The starting design was a nanobody (VHH) of 116 residues directed against dihydroneopterin aldolase, an enzyme of folate biosynthesis, from an Alphaproteobacteria bacterium.

Target sequence: MSNIHYPARLGVHRLRLTPHLGYGEAERAVPQAIEVSVDLYLPQLPEACARDDGAFLCYHQLADVIKEVAYAQPYALIEYMAMRICAAIDAWLEHHAPLAGVRDVRYCFHLAKVQAAVPDLLGGSSFTYSTLPQGVPQ

Starting nanobody sequence: EVQLVESGGGLVQAGGSLRLSCAASGSISNILGMGWYRQAPGKQRVVVASITISNRKWYSNSVKGRFTISRDNAKNTVYLQMNSLKPEDTAVYYCWLVKSDSEYYWGQGTQVTVSS

In silico complex, binder last:
């Protein structure tokens, strides 16, 4: 199990978004800043690693997938938004990864609400979801 | 650089219907979504409905089944069909639009008053 090797990693880091997010209706009615990060762990090298015109996993498309879900509706809970985004990442990977010559892609997803409504909570709050096998370092 | 103009508000008796319109103009490329929020006197604002460029729709529980959001891509206009109106729906209704750069734009609002 812990012998799975991921020679490559492709990341989208600190994608800044302003969705309608908040547990209370008043908070949720005003856009709230979040940052989304995703690291894709690739068990094979995509074709683009061998050729400058090779097939690849497009990080711009991945960012667009994340944005579309984040802005699709208001959310009360970051956990729920995160799982909706992860479901869309799963679908995107299923369709696009084989075209780049990569299968069984795993990822670590991180969503941070950078401004907390809780007094003295300086670092905000966050939710992390990982599809990595147990024992694989993040 | 983006302007939103709401119309269609007014006075209506409970049980009646109104149709709100929100027309977008200016730098309107790369729209991700549009929607409506409302604010009643003395109350906090709430999001009522939204629609994405891919036509995915969302409604708050208070209006689900009574309100329908739709859009006309050719005119960059979003509509809110409000049926079975209740006095609790009395509010100023504001249109909003978000673009792919995460910038939001808001309209000036239109008053909806539902008499009992």
């Amino acid at each position: 199990m812990s012998n799975i090797h991921y020679p490559a990693r492709l990341g989208v880091h600190r994608l800044r978004l302003t969705p309608h997010l908040g547990y209370g209706e008043a908070e949720r009615a005003v856009p709230q800043a979040i940052e989304v990060s995703v690291d894709l762990y690739l068990p094979q090298l995509p074709e683009a690693c061998a050729r400058d015109d090779g097939a690849f996993l497009c990080y711009h498309q991945l960012a667009d997938v994340i944005k579309e879900v984040a802005y699709a509706q208001p959310y009360a809970l970051i956990e729920y938004m995160a799982m909706r985004i992860c479901a869309a990442i799963d679908a995107w990977l299923e369709h696009h990864a084989p075209l780049a010559g990569v299968r069984d892609v795993r990822y670590c997803f991180h969503l941070a609400k950078v401004q907390a409504a809780v007094p003295d909570l300086l670092g905000g709050s966050s939710f992390t979801y990982s599809t990595l096998p147990q024992g694989v370092p993040q | 650089e983006v302007q939103l103009v709401e119309s269609g508000g007014g006075l209506v008796q409970a049980g009646g219907s109104l149709r709100l319109s929100c027309a977008a103009s200016g730098s309107i490329s790369n729209i991700l979504g549009m929607g409506w929020y409302r604010q009643a006197p003395g109350k906090q604002r709430v999001v009522v409905a939204s629609i994405t460029i891919s036509n995915r729709k969302w409604y708050s529980n208070s209006v689900k089944g009574r309100f329908t959001i739709s859009r006309d891509n050719a005119k960059n206009t979003v509509y809110l069909q409000m049926n079975s109106l209740k006095p609790e729906d009395t509010a100023v209704y504001y249109c909003w639009l978000v673009k792919s750069d995460s910038e939001y734009y808001w309209g000036q609002g239109t008053q909806v008053t539902v008499s009992s």

All structures and changes in binding described here were computed, and none was measured in the laboratory. Residues are numbered sequentially along each chain, not by an antibody scheme.

The nanobody met the target with both its loops and its framework. From CDR3, Ser102 and Tyr104 hydrogen-bonded to the target's Thr18, Ser100 made a backbone hydrogen bond to Lys67, and Trp96 lay against His20. The target's Tyr71, on a helix, was surrounded by the binder's Leu32, Val98, Ser102 and Tyr104. CDR2 followed the same helix into the next loop, with Ser54 at the target's Glu68, Ser50 and Thr52 at Ala72, and Trp58 over Gln73 and Pro74. Framework residues 44 to 47 rested on a second target helix, at Glu25, Ala26 and Ala29. This design was the first lead, and each step modified the current lead.

## Step 1: T52A and W96R

In the T52A/W96R variant, the predicted bond with the target was weaker than in the current lead. Thr52 in CDR2 had packed against the target's Ala72, and Trp96 in CDR3 against His20. The variant could not be placed reliably, so its contacts were unknown. Shortening one side chain and replacing an aromatic ring with a flexible cation could each have cost packing, but the effects were not separable. Neither substitution was kept.

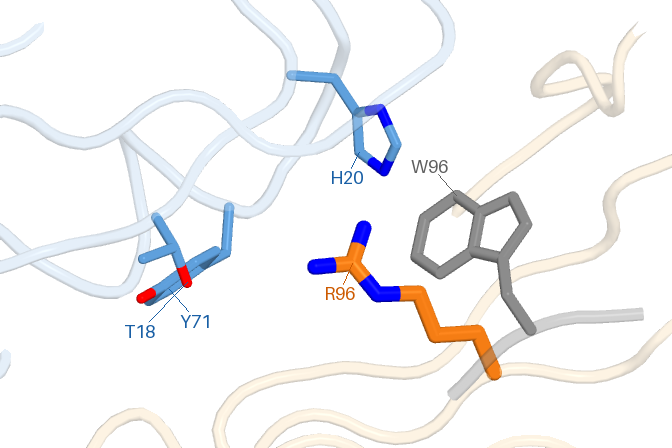
Close-up of W96R with target Thr18, His20 and Tyr71; in the close-ups, the old side chain is gray, the new one orange and the target's residues blue. The close-ups each come from a single predicted structure, whose polar contacts are dashed; a bond that most other predictions lack is treated as absent in the text.

## Step 2: W58V

The W58V variant of the binder was predicted to lose affinity. Trp58 in CDR2 had covered the target's Gln73 and Pro74, and with valine no trustworthy binding geometry emerged. Aromatic rings stack well on proline, and the much smaller valine probably could not cover this loop. Tryptophan was retained.

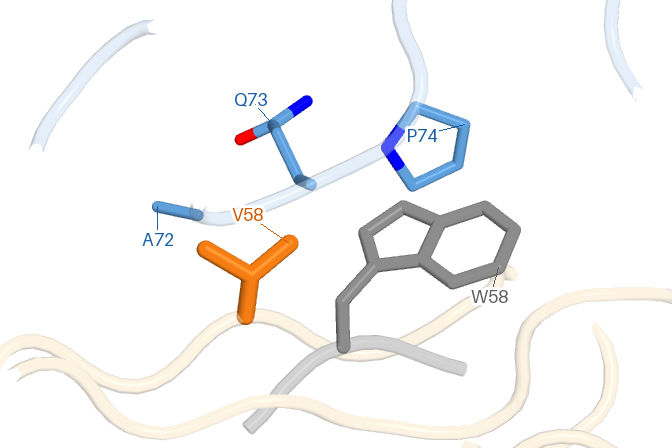
Close-up of W58V with target Ala72, Gln73 and Pro74.

## Step 3: S50F

Under S50F, predicted affinity for the target went down. Ser50 in CDR2 had hydrogen-bonded to the backbone of the target's Ala72, whereas the variant's position on the target was uncertain. Phenylalanine has no hydroxyl, and its ring may have been too bulky so near the target's main chain. The lead was unchanged.

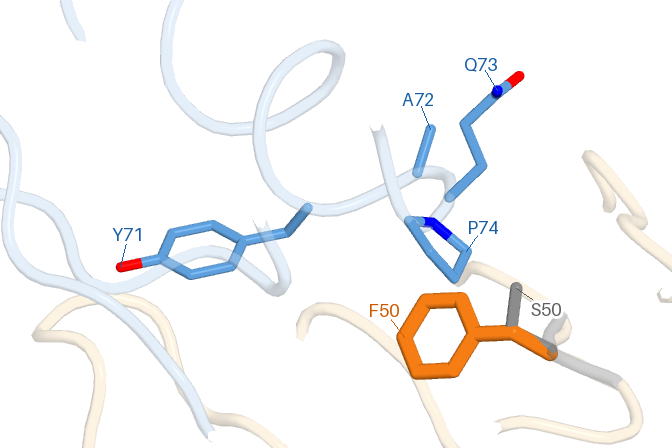
Close-up of S50F, with the variant laid onto the earlier design's pose, showing target Tyr71, Ala72, Gln73 and Pro74.

## Step 4: V98T and S102T

Against the current lead, the V98T/S102T variant lost on predicted affinity. In CDR3, Val98 had packed against the target's Tyr71, while Ser102 had hydrogen-bonded to Tyr71 and, through its backbone, to Thr18. No dependable model of the new interface was obtained. V98T put a polar group into a hydrophobic contact and S102T added a methyl beside a hydrogen-bonding hydroxyl, so either might have contributed. Both were discarded.

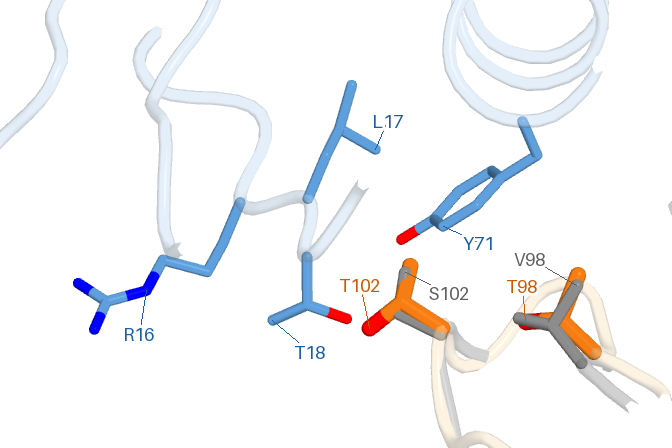
Close-up of S102T and V98T with target Arg16, Leu17, Thr18 and Tyr71.

## Step 5: S102L

In the S102L variant, the modelled bond with the target was weaker than in the current lead. Leucine could not reproduce the side-chain hydrogen bond from Ser102 to the target's Tyr71, and its bulk may have disturbed the backbone bond to Thr18. This remained an inference, because the variant had no well-defined placement. Serine stayed.

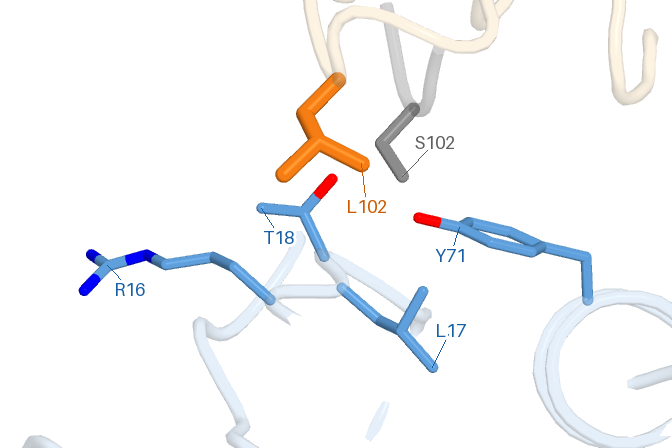
Close-up of S102L with target Arg16, Leu17, Thr18 and Tyr71.

## Step 6: W96T and S102R

The W96T/S102R variant was expected to lose affinity. It removed the ring that had lain against the target's His20 and put a long cation in place of the serine bonded to Thr18 and Tyr71. Crowding or repulsion near the target's Arg16 was conceivable, but the complex was too uncertain to read, and neither substitution could be singled out. The pair was dropped.

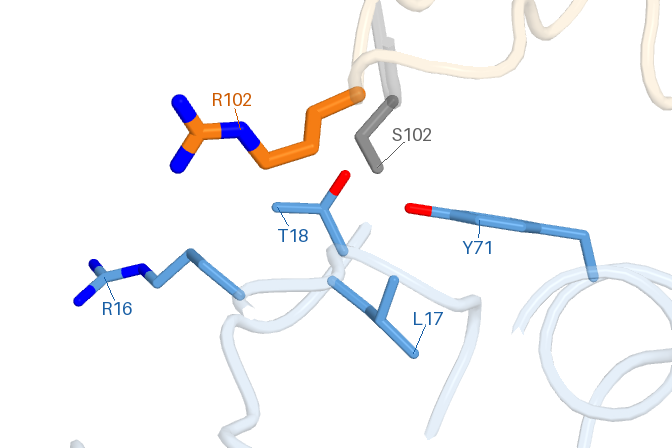
Close-up of S102R, with the variant laid onto the earlier design's pose, showing target Arg16, Leu17, Thr18 and Tyr71.

## Step 7: W58L

Under W58L, computed affinity went down. Like valine, leucine gave no credible arrangement to replace the packing of Trp58 on the target's Gln73 and Pro74. The two results suggested that hydrophobicity alone was insufficient and that a broad, flat ring suited this surface. Trp58 remained.

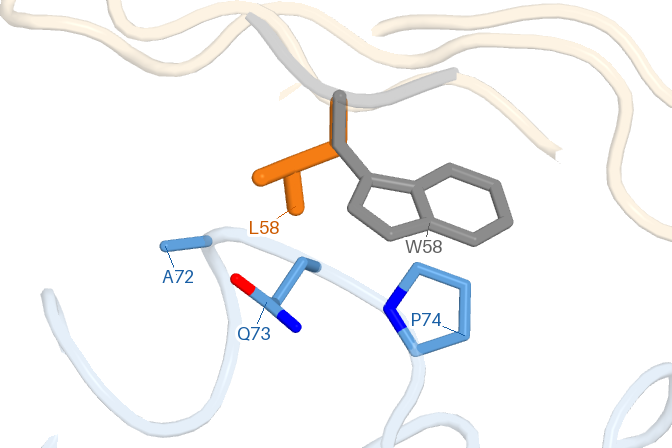
Close-up of W58L, with the variant laid onto the earlier design's pose, showing target Ala72, Gln73 and Pro74.

## Step 8: L32T and V98F

Against the current lead, the L32T/V98F variant lost on modelled affinity. Leu32 in CDR1 and Val98 in CDR3 had both packed against the target's Tyr71. Shrinking one and enlarging the other may have spoiled the fit around that ring, although the variant's contacts could not be established and the responsible substitution was unknown. Neither was carried forward.

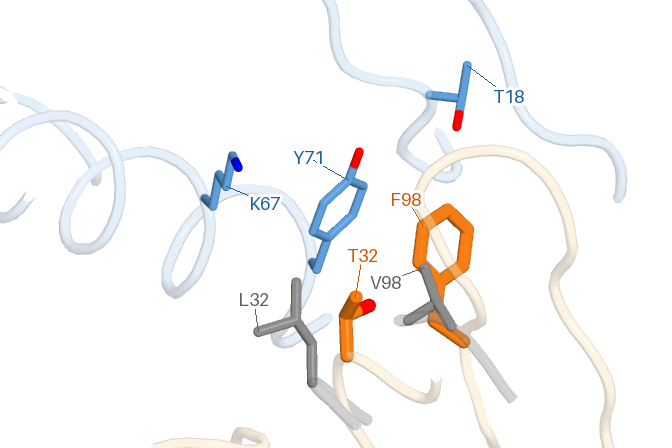
Close-up of V98F and L32T with target Thr18, Lys67 and Tyr71.

## Step 9: S102V

In the S102V variant, the predicted bond was weaker than in the current lead. Where Ser102 had bonded to the target's Thr18 and Tyr71, no reliable contacts could be assigned to valine. Every replacement tried here had been larger than serine, which pointed to limited room, perhaps compounded in this case by loss of the hydroxyl. The substitution was rejected.

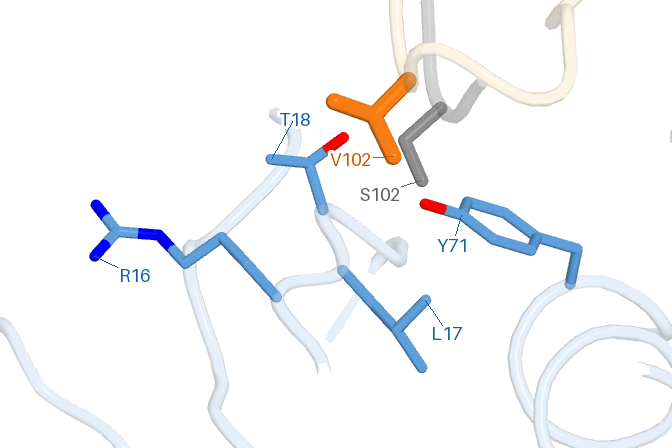
Close-up of S102V with target Arg16, Leu17, Thr18 and Tyr71.

## Step 10: S100R

The S100R variant was predicted to keep about the same affinity. Arg100 in CDR3 preserved the backbone hydrogen bond that serine had made to the target's Lys67 and added a salt bridge with Asp64. Exposed salt bridges often yield little, since their formation displaces water and restrains a flexible side chain, and that may have applied here. The lead kept Ser100.

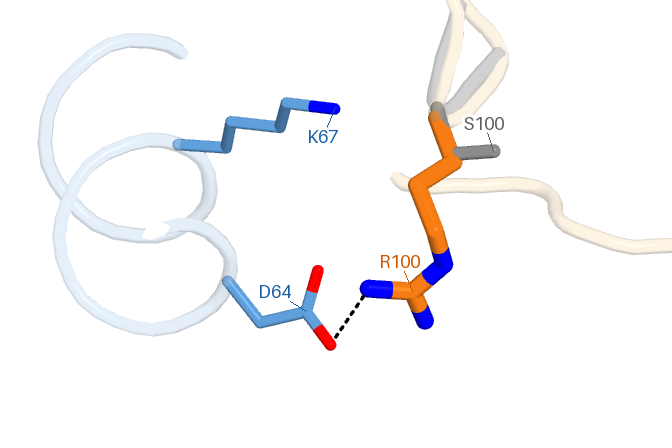
Close-up of S100R with target Asp64 and Lys67.

## Step 11: W96L

Under W96L, expected affinity went down. With leucine replacing the ring that had packed against the target's His20, the binder could not be positioned with confidence. Unlike steps 1 and 6, this step isolated position 96. All three results were consistent with a preference for a large aromatic side chain beside the histidine, and Trp96 was kept.

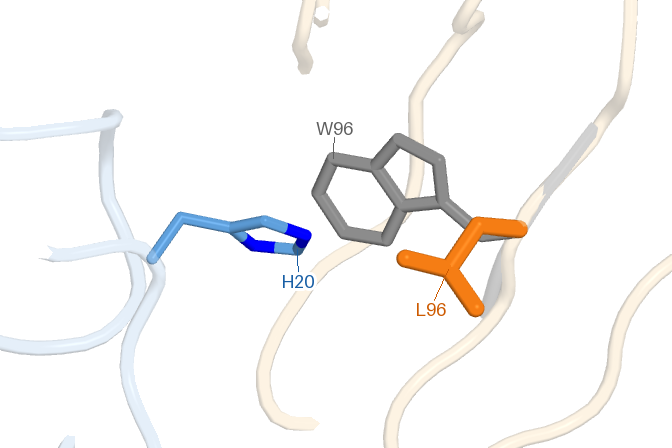
Close-up of W96L, with the variant laid onto the earlier design's pose, showing target His20.

## Step 12: R56T

Against the current lead, the R56T variant won on predicted affinity. Arg56 in CDR2 had only grazed the target's Glu68, Val69 and Ala72, whereas Thr56 hydrogen-bonded to Glu68. The binder's Thr52 also gained a hydrogen bond to Glu68, and Ser102 began to pack against Thr18. Despite its complementary charge, arginine had formed no salt bridge with the glutamate; a short hydroxyl-bearing side chain apparently suited the spacing better. This variant became the current lead.

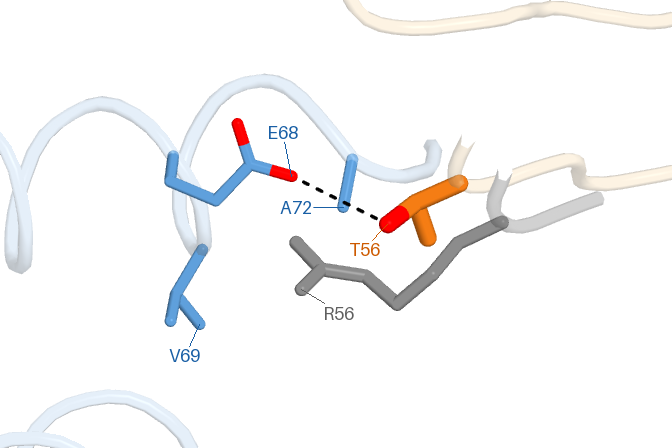
Close-up of R56T with target Glu68, Val69 and Ala72.

## Step 13: S54G

In the S54G variant, the predicted bond with the target was far stronger than in the current lead. Ser54 had hydrogen-bonded to the target's Glu68, and Gly54 did so through its backbone. The binder's Thr56 gained packing against Ala72, while framework Arg45 lost its contact with Ala29. Glycine's small size and conformational freedom may have let CDR2 settle closer around the glutamate, though the contacts alone did not account for so large an effect. S54G was carried forward with R56T.

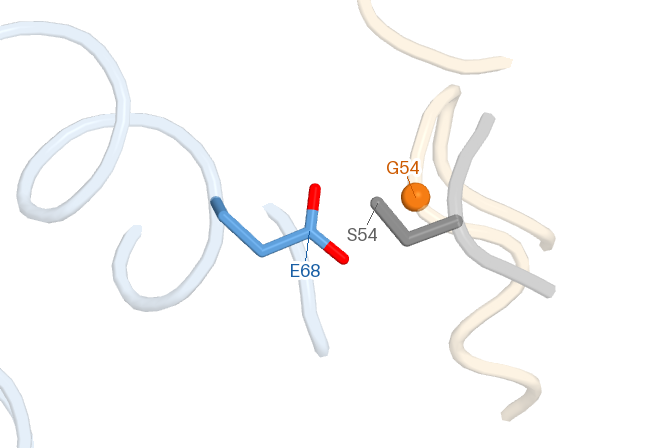
Close-up of S54G with target Glu68.

## Step 14: S102T

The S102T variant was predicted to lose a great deal of affinity. In the current lead, Ser102 hydrogen-bonded to the backbone of the target's Arg16, packed against Thr18 and made a backbone hydrogen bond to it. Thr102 kept the Thr18 interactions and packed against Arg16 and Leu17, but the hydrogen bond to Arg16 disappeared. The extra methyl probably kept the hydroxyl from its partner, and added packing did not compensate. This agreed with the earlier indications of restricted space, and Ser102 was retained.

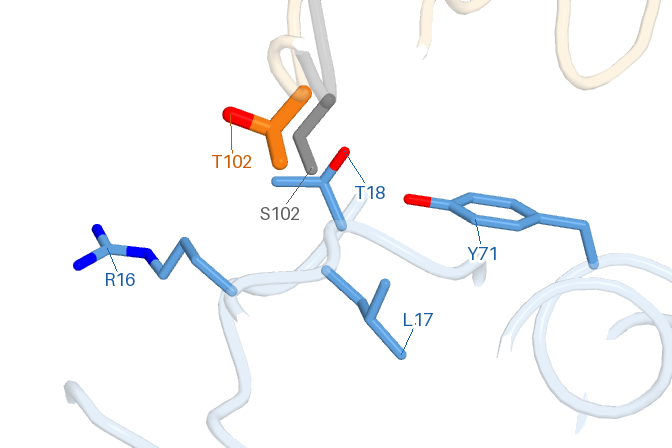
Close-up of S102T with target Arg16, Leu17, Thr18 and Tyr71.

## Step 15: L32N and G33A

Under L32N and G33A together, computed affinity went up. In CDR1, Leu32 had packed against the target's Lys67 and Tyr71, and Asn32 kept only the Tyr71 contact. Gly33 had made no consistent contact, whereas Ala33 also packed against Tyr71. Framework Tyr37 lost a hydrogen bond to the backbone of the target's Ala29. The alanine methyl may have filled space beside the ring or stiffened the loop, but neither substitution was tested alone, so the gain belonged to the pair. Both entered the current lead.

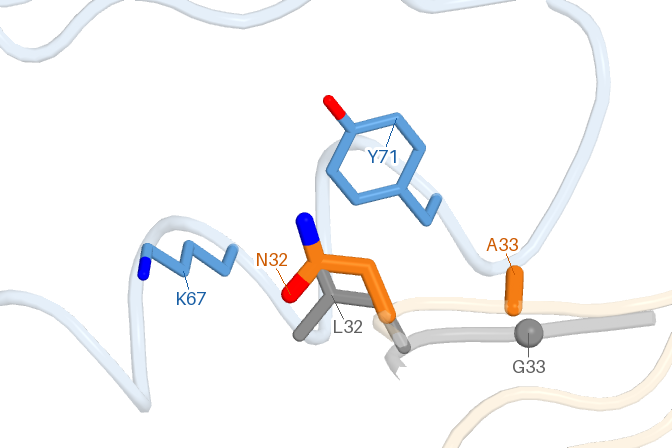
Close-up of L32N and G33A with target Lys67 and Tyr71.

## Step 16: N55G

Against the current lead, the N55G variant roughly tied on predicted affinity. Asn55 in CDR2 had only marginal contact with the target's Glu68, as did Gly55. The side chain apparently contributed little, and the benefit of glycine at position 54 did not extend to its neighbour. Asn55 was kept.

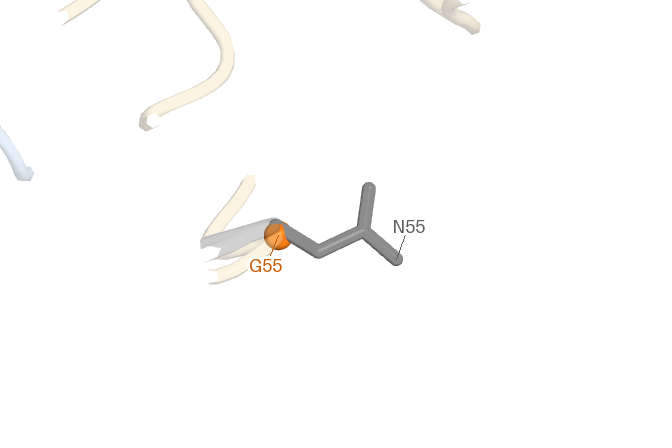
Close-up of N55G, with no target residue near enough to be drawn.

## The final design and the target's preferences

The best design was that of step 15, carrying L32N, G33A, S54G and R56T. Its interface was modelled with confidence, and its predicted binding was far stronger than that of the starting design.

Final nanobody sequence: EVQLVESGGGLVQAGGSLRLSCAASGSISNINAMGWYRQAPGKQRVVVASITIGNTKWYSNSVKGRFTISRDNAKNTVYLQMNSLKPEDTAVYYCWLVKSDSEYYWGQGTQVTVSS

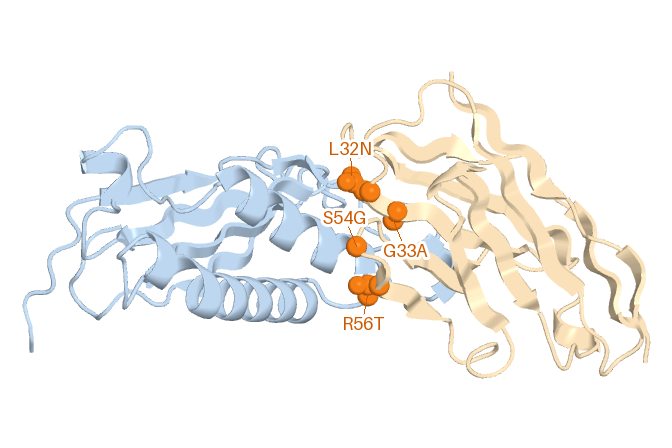
The whole final complex, with the target in pale blue, the binder in pale orange and side chains that differ from the start as orange spheres.

The predictions favored compact hydrogen-bond donors around the target's Glu68: threonines at binder positions 52 and 56, and the backbone of glycine at 54. Around the target's Tyr71, they favored Asn32 and Ala33 as a pair, alongside Val98. Tryptophan was preferred at position 58, over the target's Gln73 and Pro74, and at 96, against His20, which the binder's Tyr37, Val47 and Tyr104 also contacted. Beside the target's Arg16 and Thr18, position 102 called for the small, unbranched hydroxyl side chain of serine. Framework Gln44, Val46 and Val47 completed the interface along the target's Glu25 to Ala29 helix, but were not varied.

The predictions argued against aliphatic replacements for either tryptophan, a bulky ring at position 50, and anything larger than serine at 102, even threonine. Positive charge near the target's acidic residues brought no modelled advantage in itself: arginine made little difference at position 100 and was outperformed by threonine at 56.